# Mutations in a minibinder against a SnoaL-like domain-containing protein

The starting design was a 63-residue minibinder that rested its first helix against helices, strands and loops of its target, a SnoaL-like domain-containing protein.

Target sequence: MTRTPEEERNLNHVLDMFHNVLVPLDSSKVDDYISPDYIQHSQMAPPGVESLKAFLDEKQAESAEAEQHLKRAFVDGDHVILHYHVIRFPSDPGFGVIDIFRLENGLIVEHWDCVQEVPTASPNPHSMF

Starting design: MDVREYTPQEQQILAADYKFWKVPYAERQLRKAIAKGDEAETRRRLAALKEAKRIYYALLYEN

Here is the predicted structure of the unmutated complex.
Amino acid sequence: MTRTPEEERNLNHVLDMFHNVLVPLDSSKVDDYISPDYIQHSQMAPPGVESLKAFLDEKQAESAEAEQHLKRAFVDGDHVILHYHVIRFPSDPGFGVIDIFRLENGLIVEHWDCVQEVPTASPNPHSMF
Amino acid sequence: MDVREYTPQEQQILAADYKFWKVPYAERQLRKAIAKGDEAETRRRLAALKEAKRIYYALLYEN
């Protein structure tokens, strides 16, 4: 599948945000990636970039051992999808995340997500990832 | 915390935070205290875990 230059820029923008903001739980770069007017659809987060910064700061303080492990990423036009595994601390089974981002003029302007705990038992021999 | 002081939307956000972060963290801290053999810390961490779970279930069922 061949990506357009715009799709490649959108994908790289979101991947840079993931690695520079979400993985380190570092709020200092949020404004470089995310529009202050972004639309939040997550049922687990309040709207606005200031709320996002506060969440990141809280988790950095409370959950410094947390890791985010990217499993796969996709882009289609102005939408980017990340699938990743969050481990709250070493040996944690953790939970899986699907994030969907829409970009406009090189910034993230809209966000959706789905979140699922990794179960202790599964009918499937393959992991959730 | 009194969960009734929050709007339903705030309660939903808090419930998710407790489910995915605060309760698992409290469980981890209790396990670490037990492994260290620190009885005073173990009592504090157990109380913290019980309170985190109480809040979580209150957020689920007392809205």

Binder residues Ile13 and Ala16 lay against the target loop around Met44, while Phe20 and Trp21 both reached target Phe95 and Arg88. Binder Asp17, Lys22 and Arg28 formed salt bridges along the target's charged stretch from Glu58 to Glu65. All structures and binding outcomes were computational estimates, and none was measured.

Variant 1. Arg28→Tyr made predicted binding much stronger. The arginine had paired with target Glu65 and leaned on Phe89. Tyrosine hydrogen-bonded to Glu65 and packed against it, Phe89 and Pro90, suggesting that a ring with a polar tip suited these loops. This variant became the working design.

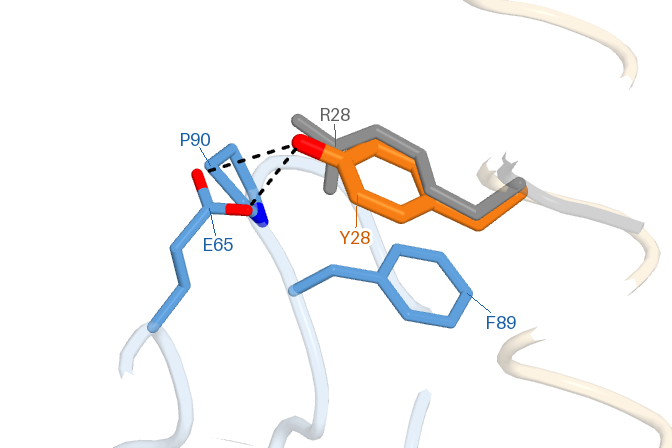
Arg28→Tyr is shown with the old side chain in gray, the new in orange, and target Glu65, Phe89 and Pro90 in blue. Dashes in these pictures mark polar contacts in a single prediction; the description keeps to bonds found in a majority of the models.

Variant 2. Phe20→Asp with Tyr28→Gln was computed to be highly unfavorable. Phe20 had touched target Met44, Phe95, Val115 and Glu117, but the variant could not be placed reliably. A carboxylate probably fitted poorly on this largely nonpolar patch beside Glu117, although losing the tyrosine could also have contributed.

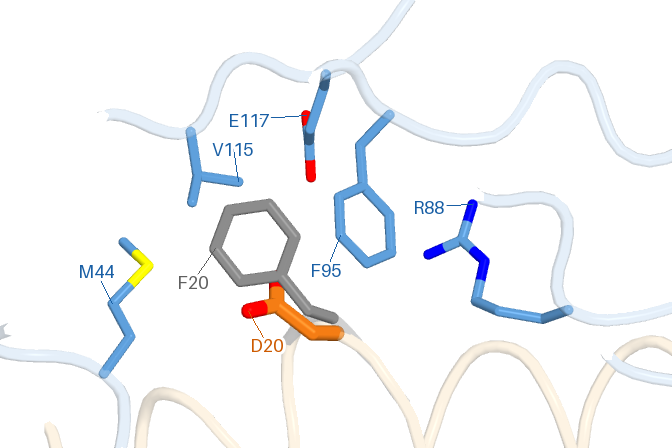
Phe20→Asp is overlaid on the earlier pose, near target Met44, Phe95, Val115 and Glu117.

Variant 3. With Lys19→Phe and Tyr28→Met, predicted affinity fell. Either residue at position 19 only grazed target Arg88 and Glu117. Methionine retained target Phe89 but lost Glu65 and Pro90, while binder Ile13 and Phe20 each shed a contact. These losses may have explained the decline, but the mutations were not separated here.

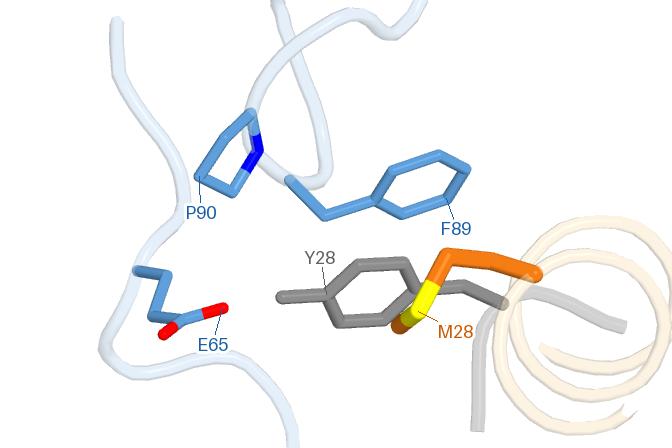
Tyr28→Met is shown beside target Glu65, Phe89 and Pro90.

Variant 4. Ile13→Arg and Lys22→Tyr were together predicted to diminish binding greatly. Isoleucine had covered target Met44, Ala45 and Pro46, whereas arginine reached only Pro46. Position 22 exchanged salt bridges to target Glu58 and Glu62 for a hydrogen bond and packing with Glu62. Both nonpolar coverage and charge pairing appeared to suffer.

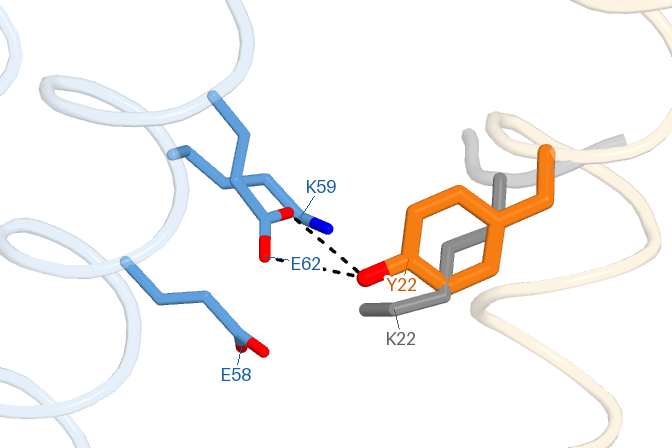
Lys22→Tyr is shown with target Glu58, Lys59 and Glu62.

Variant 5. Tyr28→Ile left predicted binding far weaker. No dependable bound arrangement emerged, so new contacts could not be assigned. A short, branched side chain presumably could replace neither the ring against target Phe89 nor the hydrogen bond to Glu65.

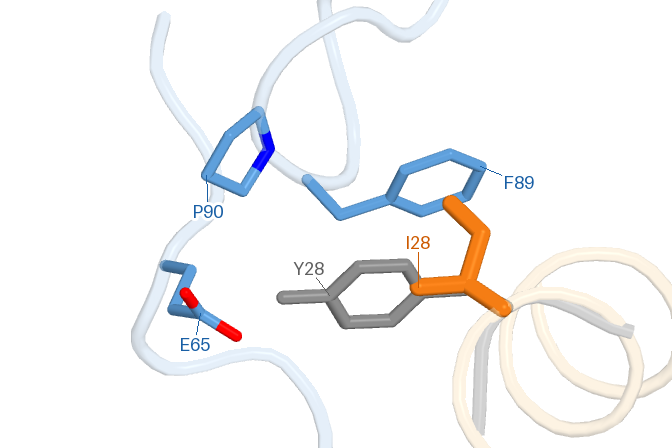
Tyr28→Ile is overlaid on the earlier pose, near target Glu65, Phe89 and Pro90.

Variant 6. Ile13→Leu with Pro24→Thr was expected to hurt binding severely. Ile13 had contacted the target's Met44 loop and Pro24 had rested on target Arg88, but the variant's placement was uncertain. Replacing proline was the larger chemical change, though this pair alone could not show which mutation mattered.

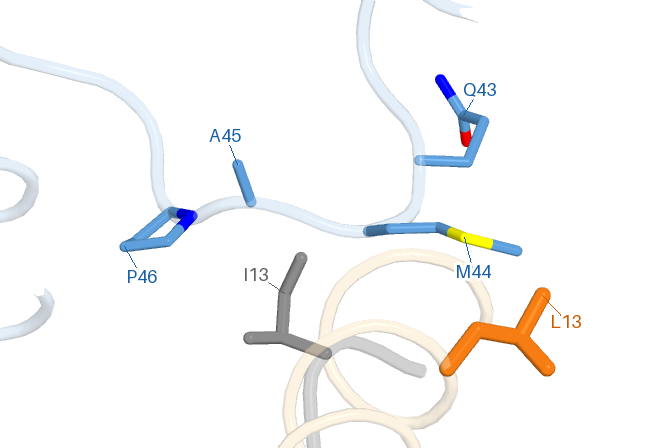
Ile13→Leu is overlaid on the earlier pose, near target Met44, Ala45 and Pro46.

Variant 7. Ala16→His was computed to be unfavorable. Histidine touched target Met44 as alanine had, but binder Ile13, one helical turn away, lost its own contact with that methionine. The larger side chain may have crowded its neighbor without gaining a partner.

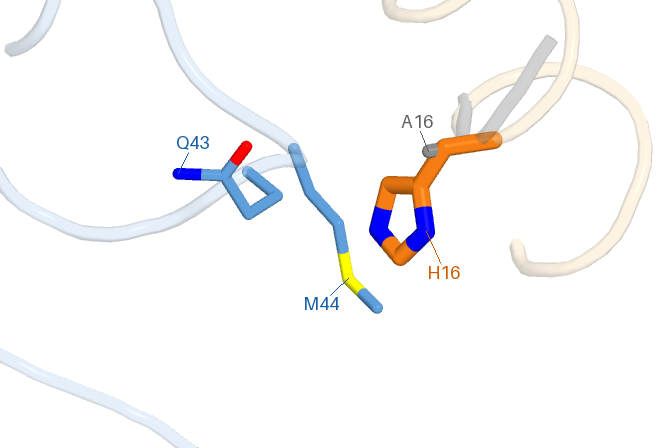
Ala16→His is shown beside target Gln43 and Met44.

Variant 8. After Trp21→Lys, predicted affinity fell sharply. Tryptophan had spanned target Lys59, Ser63, Ala66, Val86, Arg88 and Phe95, and the lysine variant gave no trustworthy complex. A thin cationic chain was probably a poor substitute for a broad ring between two basic target residues.

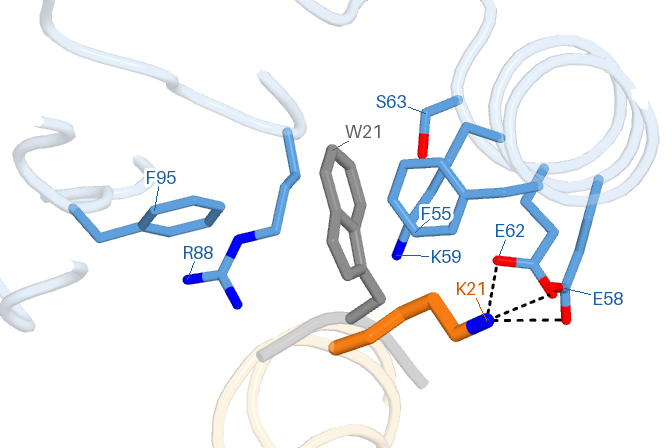
Trp21→Lys is shown among target Lys59, Ser63, Arg88 and Phe95.

Variant 9. Tyr25→Leu was predicted to boost binding. Both side chains lay against target Glu62 and Ser63, where a helix gave way to a loop. Binder Trp21 and Tyr28 lost packing with target Ala66 and Glu65, respectively, so the contacts did not explain the gain. Leu25 joined Tyr28 in the working design.

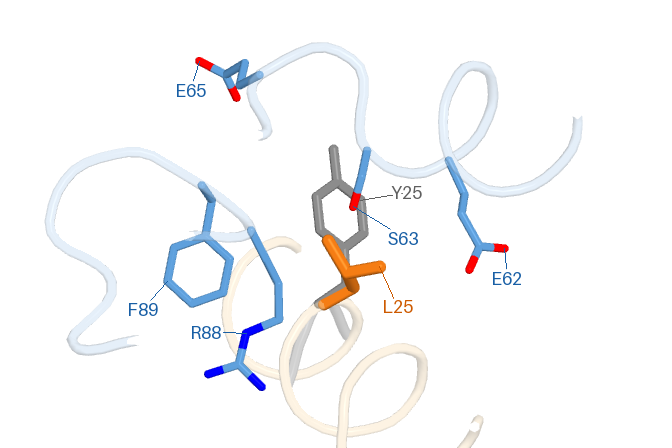
Tyr25→Leu is shown with target Glu62, Ser63 and Arg88.

Variant 10. Asp17→Tyr weakened predicted binding. Aspartate had formed a salt bridge with target Lys59, despite the nearby negative charges of Glu58 and Glu62. Tyrosine packed against Phe55, Glu58 and Lys59 and hydrogen-bonded to Glu62. The salt bridge was apparently worth more than these added contacts.

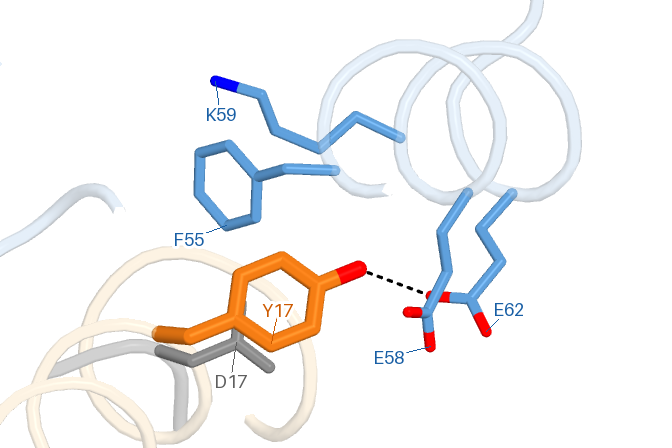
Asp17→Tyr is shown with target Phe55, Glu58, Lys59 and Glu62.

Variant 11. Trp21→Leu was computed to be strongly unfavorable. Leucine kept target Lys59 and Arg88 and picked up Glu62, but no longer reached Ser63, Val86 or Phe95. Hydrophobic character alone seemed insufficient without the reach of the indole ring.

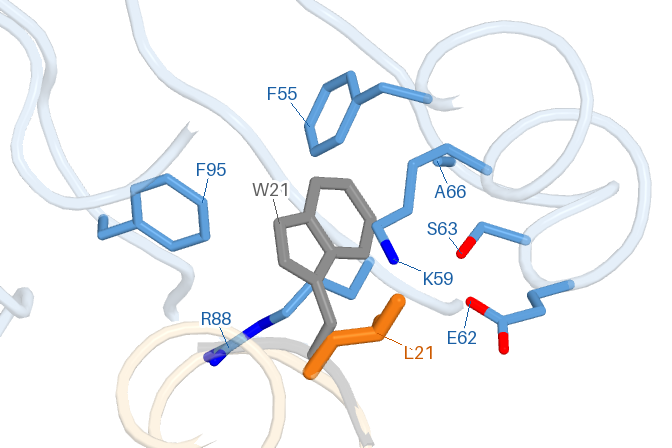
Trp21→Leu is shown among target Lys59, Glu62, Arg88 and Phe95.

Variant 12. Ile13→Leu left predicted affinity essentially unchanged. Leucine covered target Met44, Ala45 and Pro46 just as its isomer had, and the working design kept isoleucine. This tolerance pointed to Pro24→Thr as the likelier liability in variant 6, although that variant had still carried Tyr25.

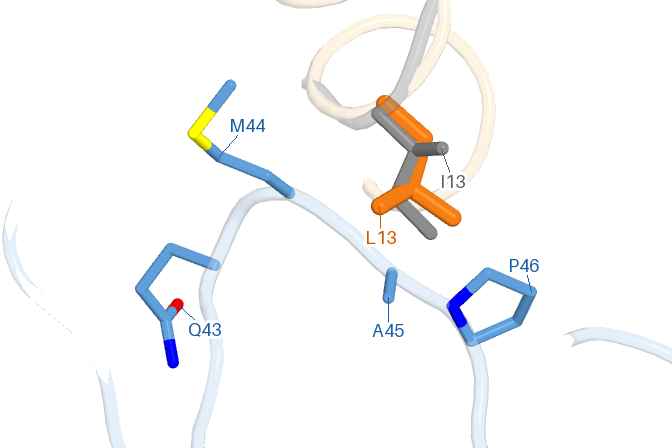
Ile13→Leu is shown beside target Met44, Ala45 and Pro46.

Variant 13. Lys22→Tyr was expected to hurt binding. A hydrogen bond to target Glu58 replaced the salt bridges to Glu58 and Glu62. A positive charge seemed to suit this acidic pair better than a neutral hydroxyl, even with target Lys59 close by.

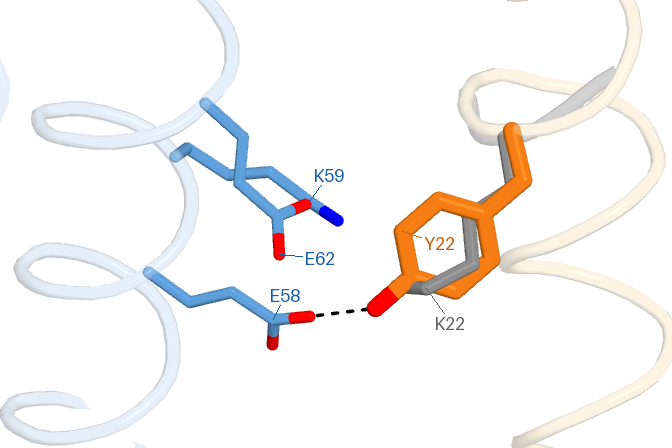
Lys22→Tyr is shown near target Glu58, Lys59 and Glu62.

Variant 14. With Pro24→Ile, predicted binding was much weaker. Proline had sat against target Arg88, and the variant had no well-defined position on the target. Together with variant 6, this suggested that proline's compact ring, or its influence on helix shape, mattered here.

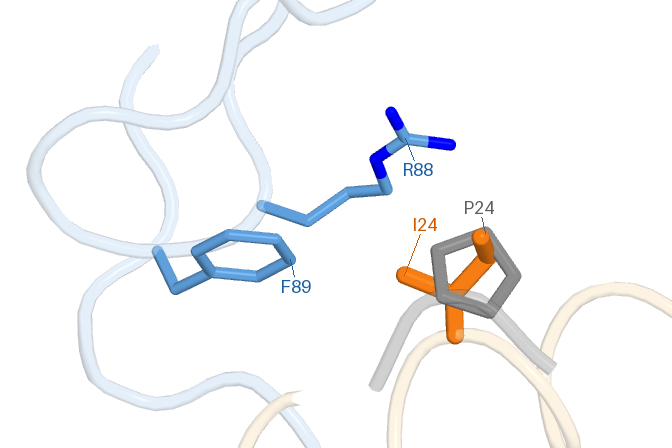
Pro24→Ile is overlaid on the earlier pose, near target Arg88 and Phe89.

Variant 15. Tyr28→Met lowered predicted affinity. Methionine preserved packing against target Phe89 but gave up the hydrogen bond to Glu65. Its flexible chain may have mimicked part of the ring better than isoleucine had, while still lacking the hydroxyl.

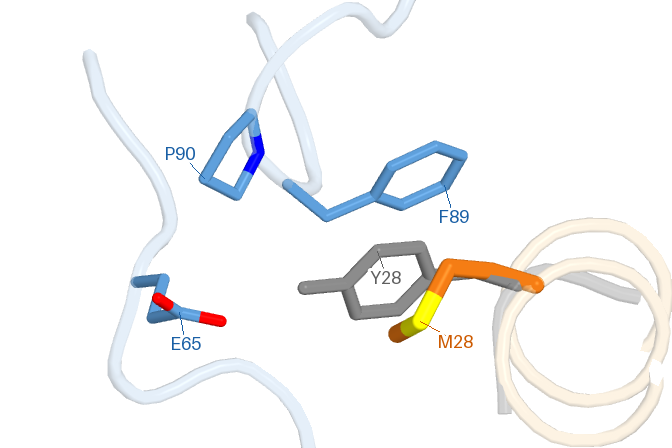
Tyr28→Met is shown with target Glu65, Phe89 and Pro90.

Variant 16. Trp21→Glu was predicted to diminish binding markedly. Glutamate touched target Lys59 and Arg88 without forming a salt bridge to either, and lost Ser63, Val86 and Phe95. A complementary charge apparently could not compensate for the missing aromatic surface.

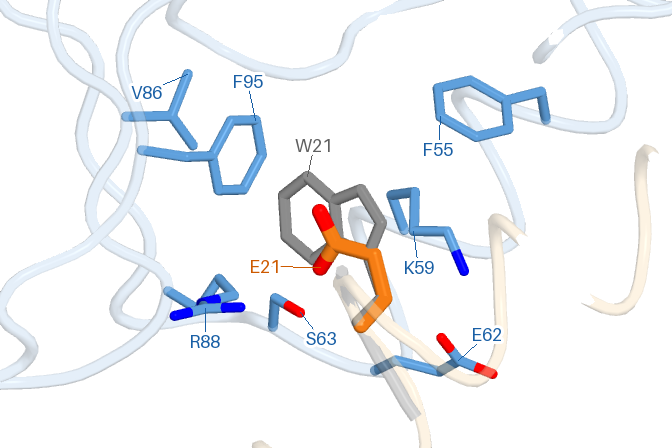
Trp21→Glu is shown among target Lys59, Val86, Arg88 and Phe95.

Variant 17. With Phe20→Leu and Gln29→Arg, predicted affinity rose. Leucine lost target Met44 but retained Phe95, Val115, Glu117 and the backbone hydrogen bond to Arg88. Glutamine had lacked a steady partner, whereas arginine hydrogen-bonded to the backbone of target Glu62. Binder Lys19 also gained a salt bridge to target Glu117, and Trp21 regained target Ala66. Neither mutation could be credited alone, and both entered the working design.

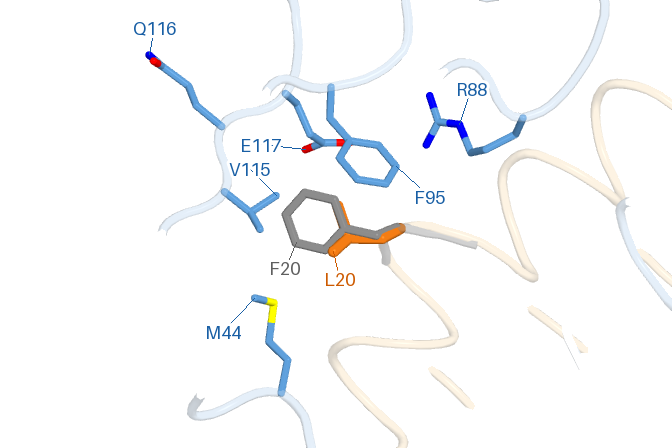
Phe20→Leu is shown with target Met44, Arg88, Phe95, Val115 and Glu117.

Variant 18. Lys22→Asn with Pro24→Gln was computed to be very unfavorable. No reliable binding geometry was obtained. The pair removed both the charge facing target Glu58 and Glu62 and the proline beside Arg88, and the earlier single mutations suggested that either loss could have contributed.

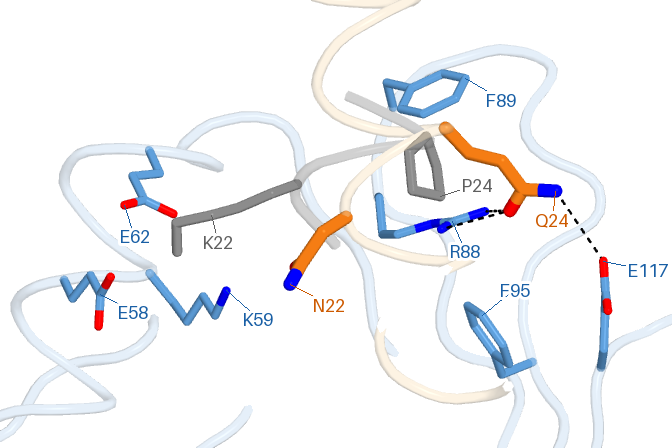
Lys22→Asn and Pro24→Gln are shown near target Glu58, Glu62, Arg88 and Phe89.

The best design overall was variant 17, which carried Phe20→Leu, Tyr25→Leu, Arg28→Tyr and Gln29→Arg. Its predicted binding was far stronger than that of the starting design, and its interface was modelled with confidence.

Final design: MDVREYTPQEQQILAADYKLWKVPLAEYRLRKAIAKGDEAETRRRLAALKEAKRIYYALLYEN

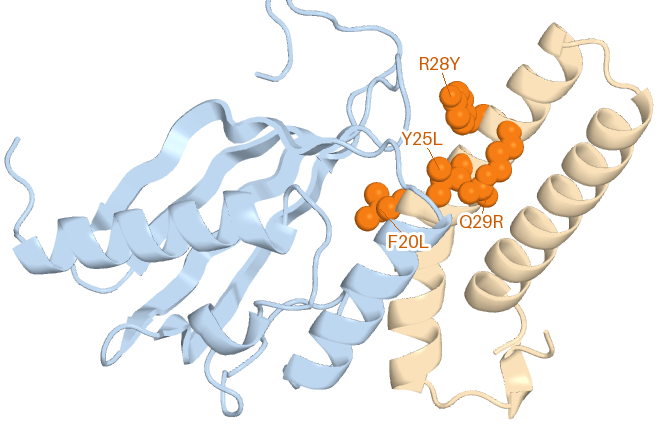
The final complex is shown with the target in pale blue, the binder in pale orange, and side chains that differ from the start as orange spheres.

Against this target, the predictions favored a helix centered on Trp21, whose broad ring reached target Val86 and Phe95, with Pro24 against target Arg88 and Tyr28 joining packing on target Phe89 to a hydrogen bond with Glu65. Around these they favored nonpolar side chains: isoleucine or leucine at binder position 13, a small alanine at 16, and leucine at 25. Leu20 was favored in combination with Arg29. Charge was preferred where it had a partner, with binder Asp17 facing target Lys59 and binder Lys22 facing target Glu58 and Glu62. The predictions argued against smaller or charged residues at 21, replacing Pro24, losing the tyrosine at 28, histidine at 16, and trading the salt bridges at 17 or 22 for tyrosine contacts.